The target was an endonuclease/exonuclease/phosphatase family metal-dependent hydrolase from Lewinellaceae, possibly a single domain of it.

Target sequence: MKTSNILKWAALATLAGAIVACTPFRGAGDENPLTVMTYNIRYDSRDDGSNRWENRRDLLVSQVLFHQPDILGTQEVLSNQLDFLDRELRNYEYVGIGREGGNEGEFSALFYNDEKLRVEDSGTFWLSPTPGEVSTGWDAALPRIVTWARFRRLDTREYFMAFNTHFDHQGEEARLESARLLVSSISRMNTENLPVVVTGDLNLTPDTEAISVLTDYLEDAYAEADVRLGPVGTFTGFDYDAPAERRIDYVMVSEGIEVQRYAVLTDAVDRRFPSDHFPVVAKLVFP

Starting minibinder: MKKKYPFIFGPPEDEEELRKKVLEITGEETEIHPIKVNGKQFYTIVFEAETYEEAEKLLEELEK

None of these binders was made or assayed, so all structures and binding effects are computed predictions.

## Candidate 1: Glu63→Arg

Glu63, in the binder's second helix, formed a salt bridge with Arg188 on a target helix. Glu63→Arg was flagged for a predicted loss of affinity. The candidate had no reliable bound structure, probably because the substitution turned an attractive charge pair into a repulsive one. The starting design remained the current lead.

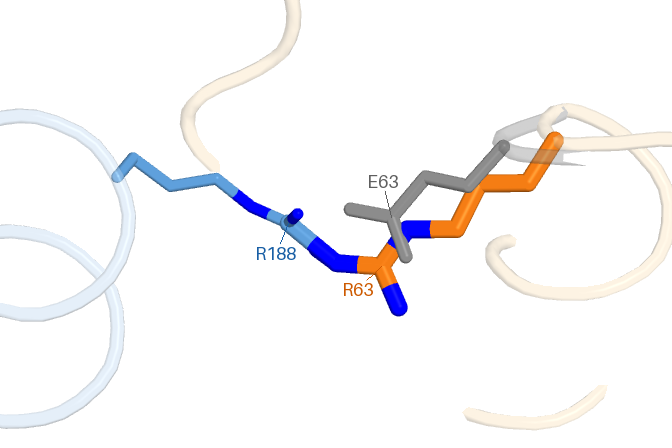
Glu63→Arg beside the target's Arg188, with the old side chain in gray, the new one in orange and the target in blue. Here and below, any dashes link polar atoms that lie close in one sampled model; the description keeps to bonds found in a majority of the models.

## Candidate 2: Tyr5→Trp

Tyr5, in the binder's first strand, rested against the target's Glu177. Predicted binding was impaired under Tyr5→Trp, and the substitution was dropped. The binder could not be placed with confidence; the bulkier indole may have fitted poorly against the target helix.

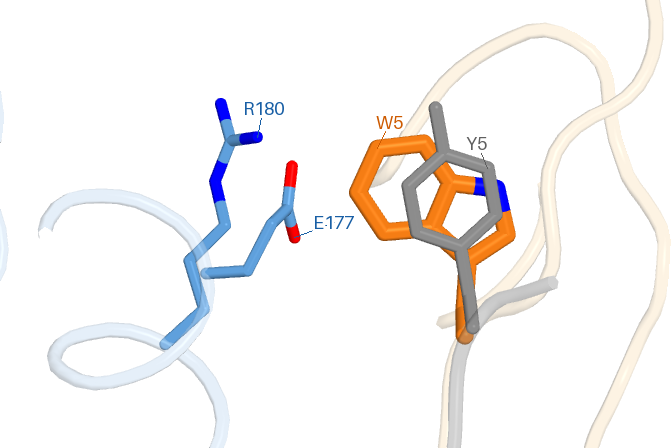
Tyr5→Trp with the target's Glu177 and Arg180.

## Candidate 3: Leu23→Lys

Leu23, in the binder's first helix, made no consistent contact with the target. Leu23→Lys left predicted binding about the same and was not kept. The lysine also stayed clear of the target, which probably explains the indifference. Elsewhere, binder Val46 lost contact with target Pro129 at no evident cost.

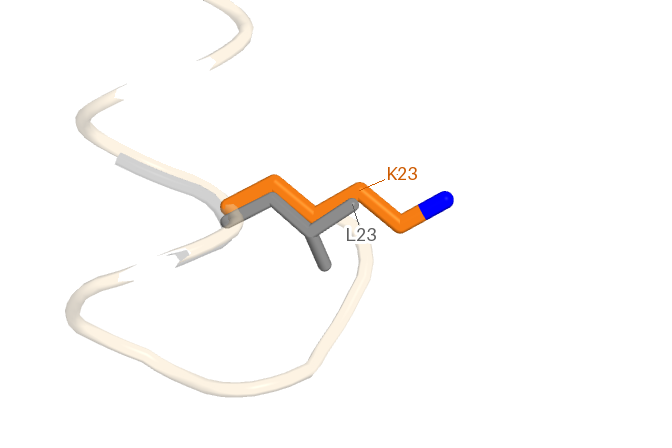
Leu23→Lys, with no target residue close enough to draw.

## Candidate 4: Tyr52→Ala

Tyr52, in the binder's second helix, lay against the target's Arg180. Per the model, Tyr52→Ala probably impaired recognition of the target, so the tyrosine stayed. No convincing complex emerged. An aromatic ring offers arginine a broad surface to lie on, and alanine's methyl group was presumably too small to replace it.

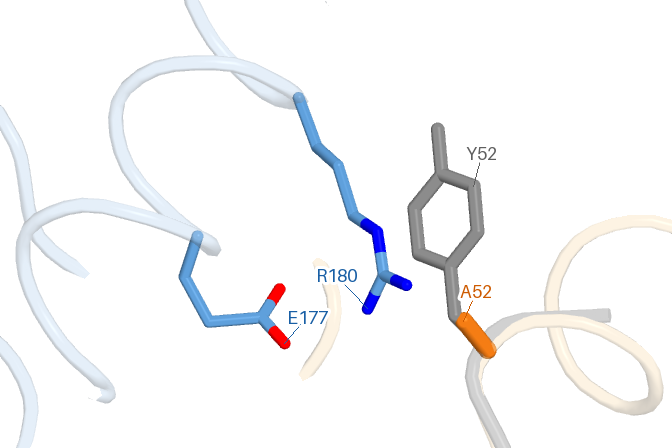
Tyr52→Ala with the target's Glu177 and Arg180.

## Candidate 5: Pro6→Ala

Pro6, in the binder's first strand, nestled among the target's loop residues Pro129, Pro131 and Trp138 and its helical Leu181. With Pro6→Ala, the binder's predicted hold loosened, and the current lead stood. The binding mode became uncertain. Opening the ring probably cost both nonpolar contact and the backbone restraint that proline supplies.

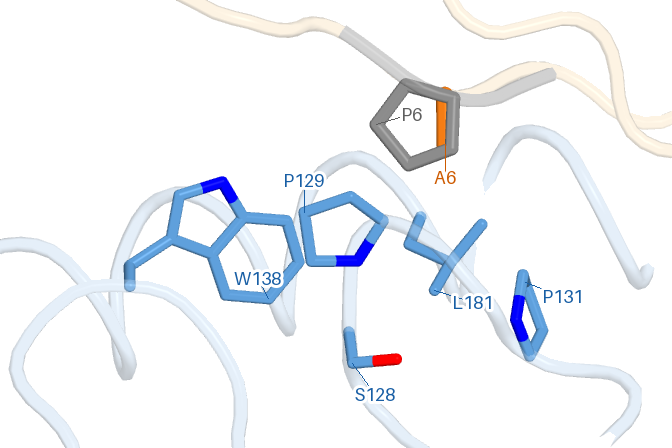
Pro6→Ala with the target's Ser128, Pro129, Pro131, Trp138 and Leu181.

## Candidate 6: Phe7→Ser

The binder's next residue, Phe7, only grazed the target's Ser184. Here's what Phe7→Ser did: it lowered predicted affinity, and was set aside. The binder had no dependable placement, which the loss of so light a contact hardly explains. The ring may also have supported the binder's own fold.

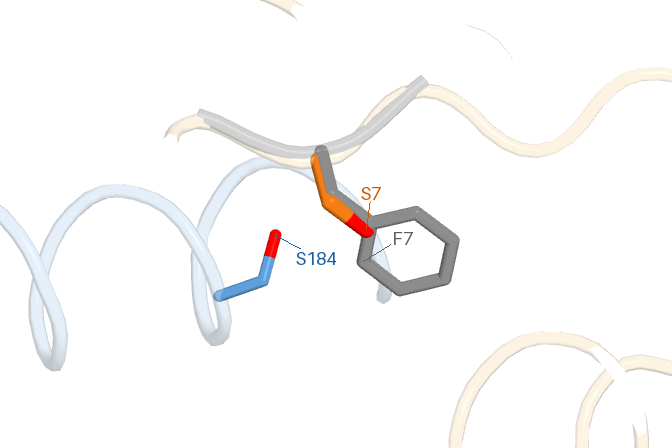
Phe7→Ser beside the target's Ser184.

## Candidate 7: Leu59→Ile

Leu59, in the binder's second helix, leaned on the target's Arg188. Leu59→Ile was flagged for a predicted affinity gain and became part of the current lead. Isoleucine touched the same arginine, so the contacts alone did not explain the gain. Its different branching may have better matched the nonpolar stretch of the arginine side chain.

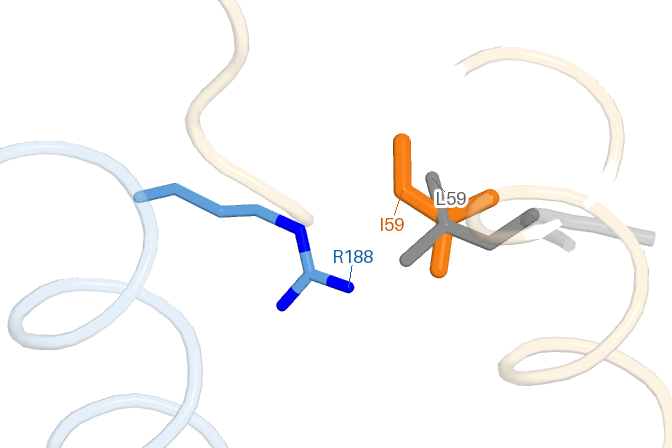
Leu59→Ile beside the target's Arg188.

## Candidate 8: Pro6→Ile

Binder Pro6 still occupied the nonpolar patch around the target's Pro129, Pro131, Trp138 and Leu181. Under Pro6→Ile, predicted binding was severely impaired, and proline was retained. No credible bound arrangement was found. Since alanine had also done worse, the site seemed to need proline's compact shape or backbone geometry, beyond simple hydrophobicity.

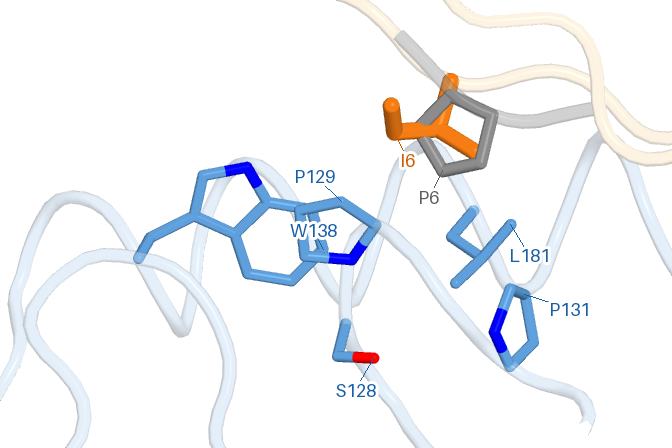
Pro6→Ile with the target's Ser128, Pro129, Pro131, Trp138 and Leu181.

## Candidate 9: Ile59→Lys

In the current lead, Ile59 sat against the target's Arg188. Ile59→Lys greatly weakened predicted binding and was discarded. The position of the binder was left unresolved. Lysine probably disrupted the nonpolar fit while bringing a positive charge up to the arginine.

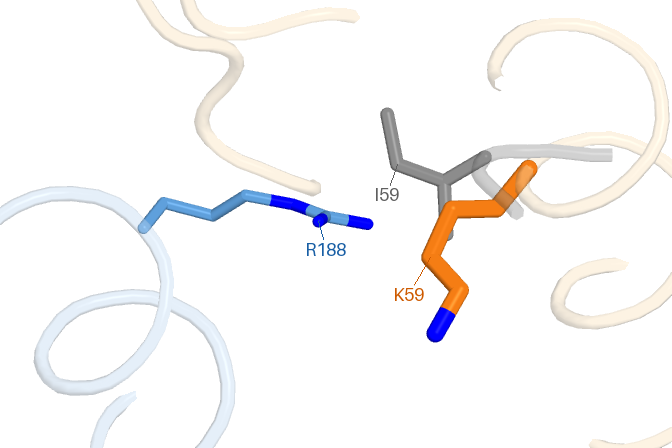
Ile59→Lys beside the target's Arg188.

## Candidate 10: Thr44→Phe

Thr44, in the binder's third strand, touched the target's Pro131. Per the model, Thr44→Phe greatly enhanced recognition of the target, and it joined Ile59 in the current lead. The phenylalanine kept the Pro131 contact and reached Phe125 on a target strand, while binder Ile8 gained a contact with target Arg188. The ring probably covered nonpolar surface that the short, polar threonine had left unused.

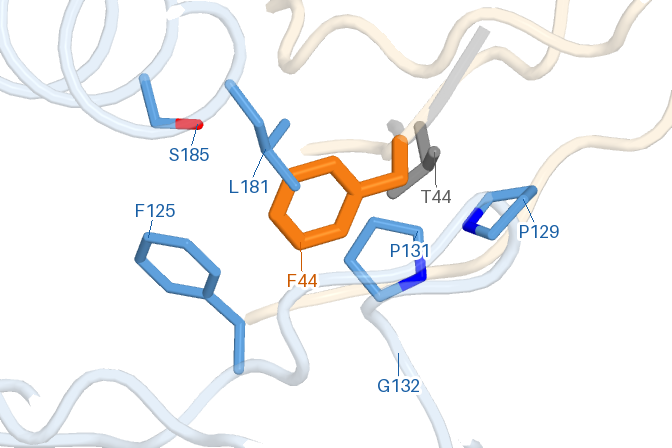
Thr44→Phe with the target's Phe125, Pro129, Pro131, Gly132, Leu181 and Ser185.

## Candidate 11: Pro6→Tyr

With Phe44 in place, binder Pro6 contacted the target's Pro129, Pro131 and Leu181. The predicted hold on the target loosened sharply with Pro6→Tyr, which was not adopted. Again there was no trustworthy complex. Tyrosine may have been too large, but losses with small, branched and aromatic replacements alike pointed to a need for proline itself.

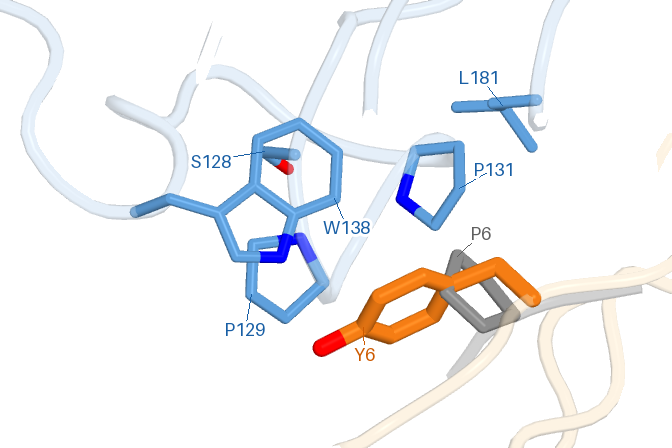
Pro6→Tyr with the target's Ser128, Pro129, Pro131, Trp138 and Leu181.

## Candidate 12: Glu63→Lys

Binder Glu63 was still paired with the target's Arg188. Here's what Glu63→Lys did to the current lead: it reduced predicted affinity, so the glutamate stayed. Lys63 placed a like charge near Arg188, and binder Glu60 picked up a salt bridge to that arginine without making up the loss. As with Glu63→Arg, charge reversal was the likely cause.

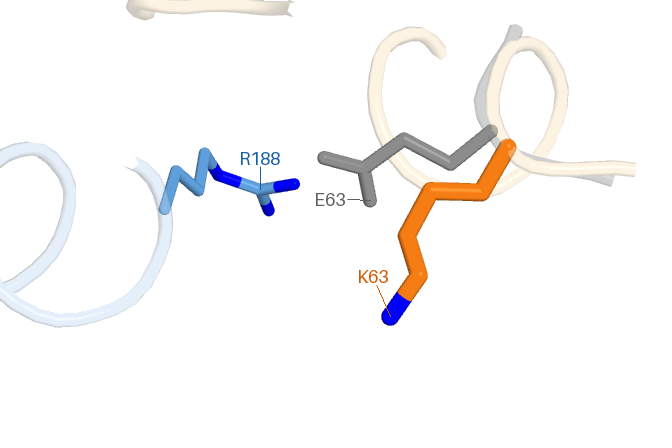
Glu63→Lys beside the target's Arg188.

## Candidate 13: His33→Gln

His33, in the binder's second strand, had no lasting contact with the target. His33→Gln was flagged for a predicted gain in affinity and was carried forward with Ile59 and Phe44. Glutamine settled against the target loop at Thr130 and Gly132 and hydrogen-bonded to the Gly132 backbone. Its flexible amide probably reached a partner that the histidine ring could not. The gain came despite binder Glu31 now lying near the like-charged Glu133 of the target.

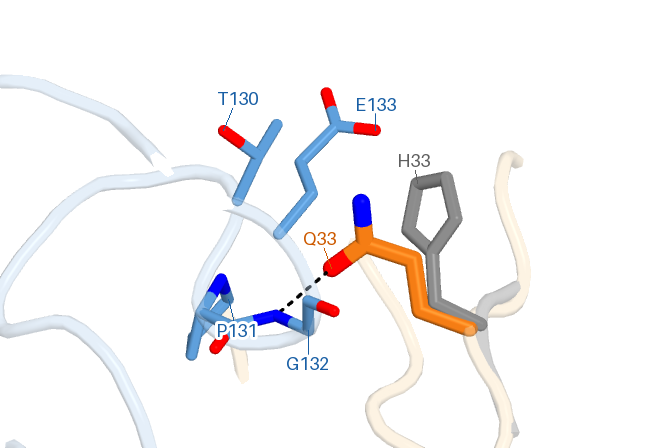
His33→Gln with the target's Thr130, Pro131, Gly132 and Glu133.

## Candidate 14: Leu23→Lys

Binder Leu23 still had no regular partner on the target when Leu23→Lys was tried on the updated lead. Predicted binding was essentially preserved, and the current lead did not change. As before, the lysine did not engage the target, suggesting that this position lay outside the interface.

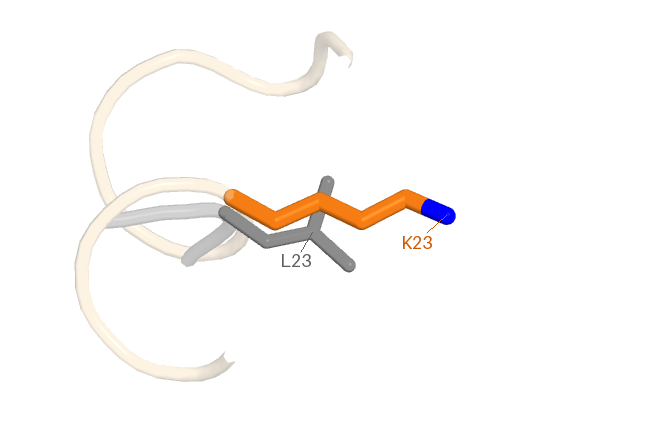
Leu23→Lys, with no target residue within drawing range.

## Candidate 15: Lys21→Arg

Lys21, also in the binder's first helix, had no stable target contact. Lys21→Arg left predicted binding roughly unchanged and was not taken up. Arginine found no partner either, and conserving the charge away from the interface presumably altered little.

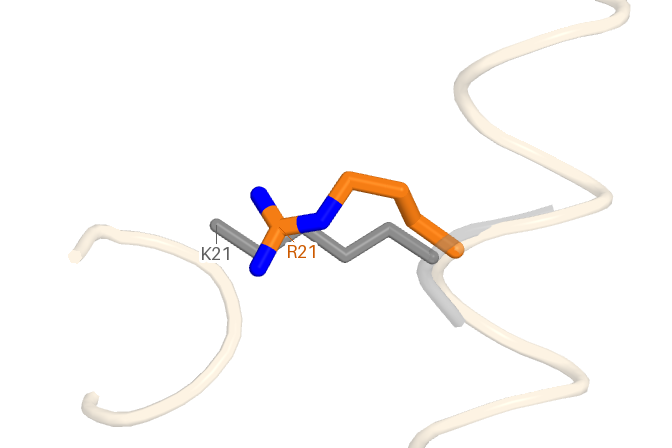
Lys21→Arg, with no target residue near enough to show.

## Candidate 16: Ile59→Ser

Binder Ile59 continued to rest on the target's Arg188. Per the model, Ile59→Ser probably impaired recognition of the target, so isoleucine was kept. Serine hydrogen-bonded to Arg188, and binder Tyr5 and Phe9 gained contacts with target Glu177 and Arg188, respectively. These apparently did not repay the lost nonpolar packing, plausibly because an exposed hydrogen bond has to compete with water.

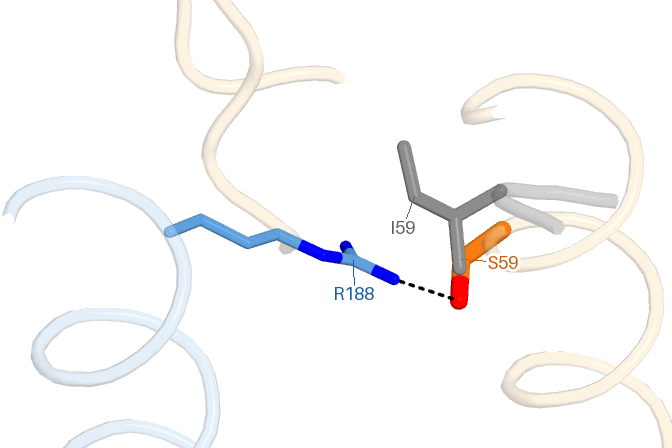
Ile59→Ser beside the target's Arg188.

## The resulting design

The best design overall was candidate 13, carrying Leu59→Ile, Thr44→Phe and His33→Gln. It was predicted to bind far better than the starting design, with a confidently modelled interface.

Final sequence: MKKKYPFIFGPPEDEEELRKKVLEITGEETEIQPIKVNGKQFYFIVFEAETYEEAEKLIEELEK

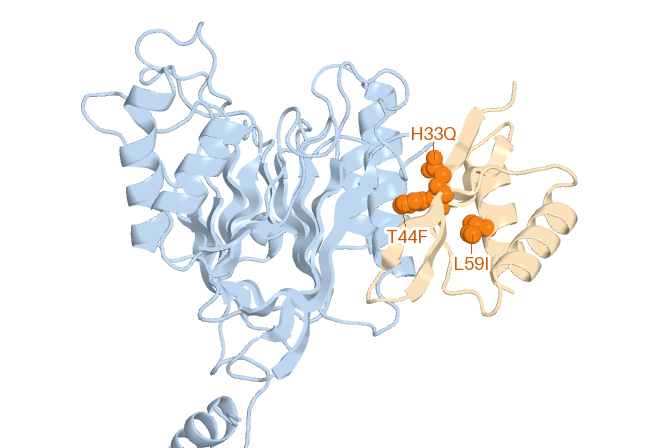
The whole final complex, with the target in pale blue, the binder in pale orange and the side chains that differ from the start as orange spheres.

## What the predictions favored

The predictions favored close nonpolar packing around the target's Pro129–Pro131 loop. That meant proline at binder position 6, against Pro129, Pro131 and Leu181, and an aromatic ring at 44, spanning Phe125 and Pro131, which gave the largest single gain. Glutamine at 33 added a hydrogen bond to the same loop's backbone at Gly132.

Along the target helix, Arg188 was best served by a branched nonpolar residue at binder position 59, preferably isoleucine, and a negative charge at 63. The predictions also favored keeping binder Tyr52 against Arg180, Phe7 against Ser184, and Tyr5, although its contact with Glu177 came and went.

Other contacts in the final model were never probed by substitution. Binder Lys3 formed a salt bridge with target Glu173, Lys4 touched Pro129, Ile8 and Val37 shared Met189, Asn38 hydrogen-bonded to Asp121 through backbone, and Phe42 lay on Thr191.

The changes to avoid, by these predictions, were replacing Pro6, putting positive charge near the target's Arg188, trading Ile59 for a small polar residue, stripping the rings from positions 7 or 52, and enlarging Tyr5 to tryptophan. The substitutions tried at binder positions 21 and 23 made little predicted difference.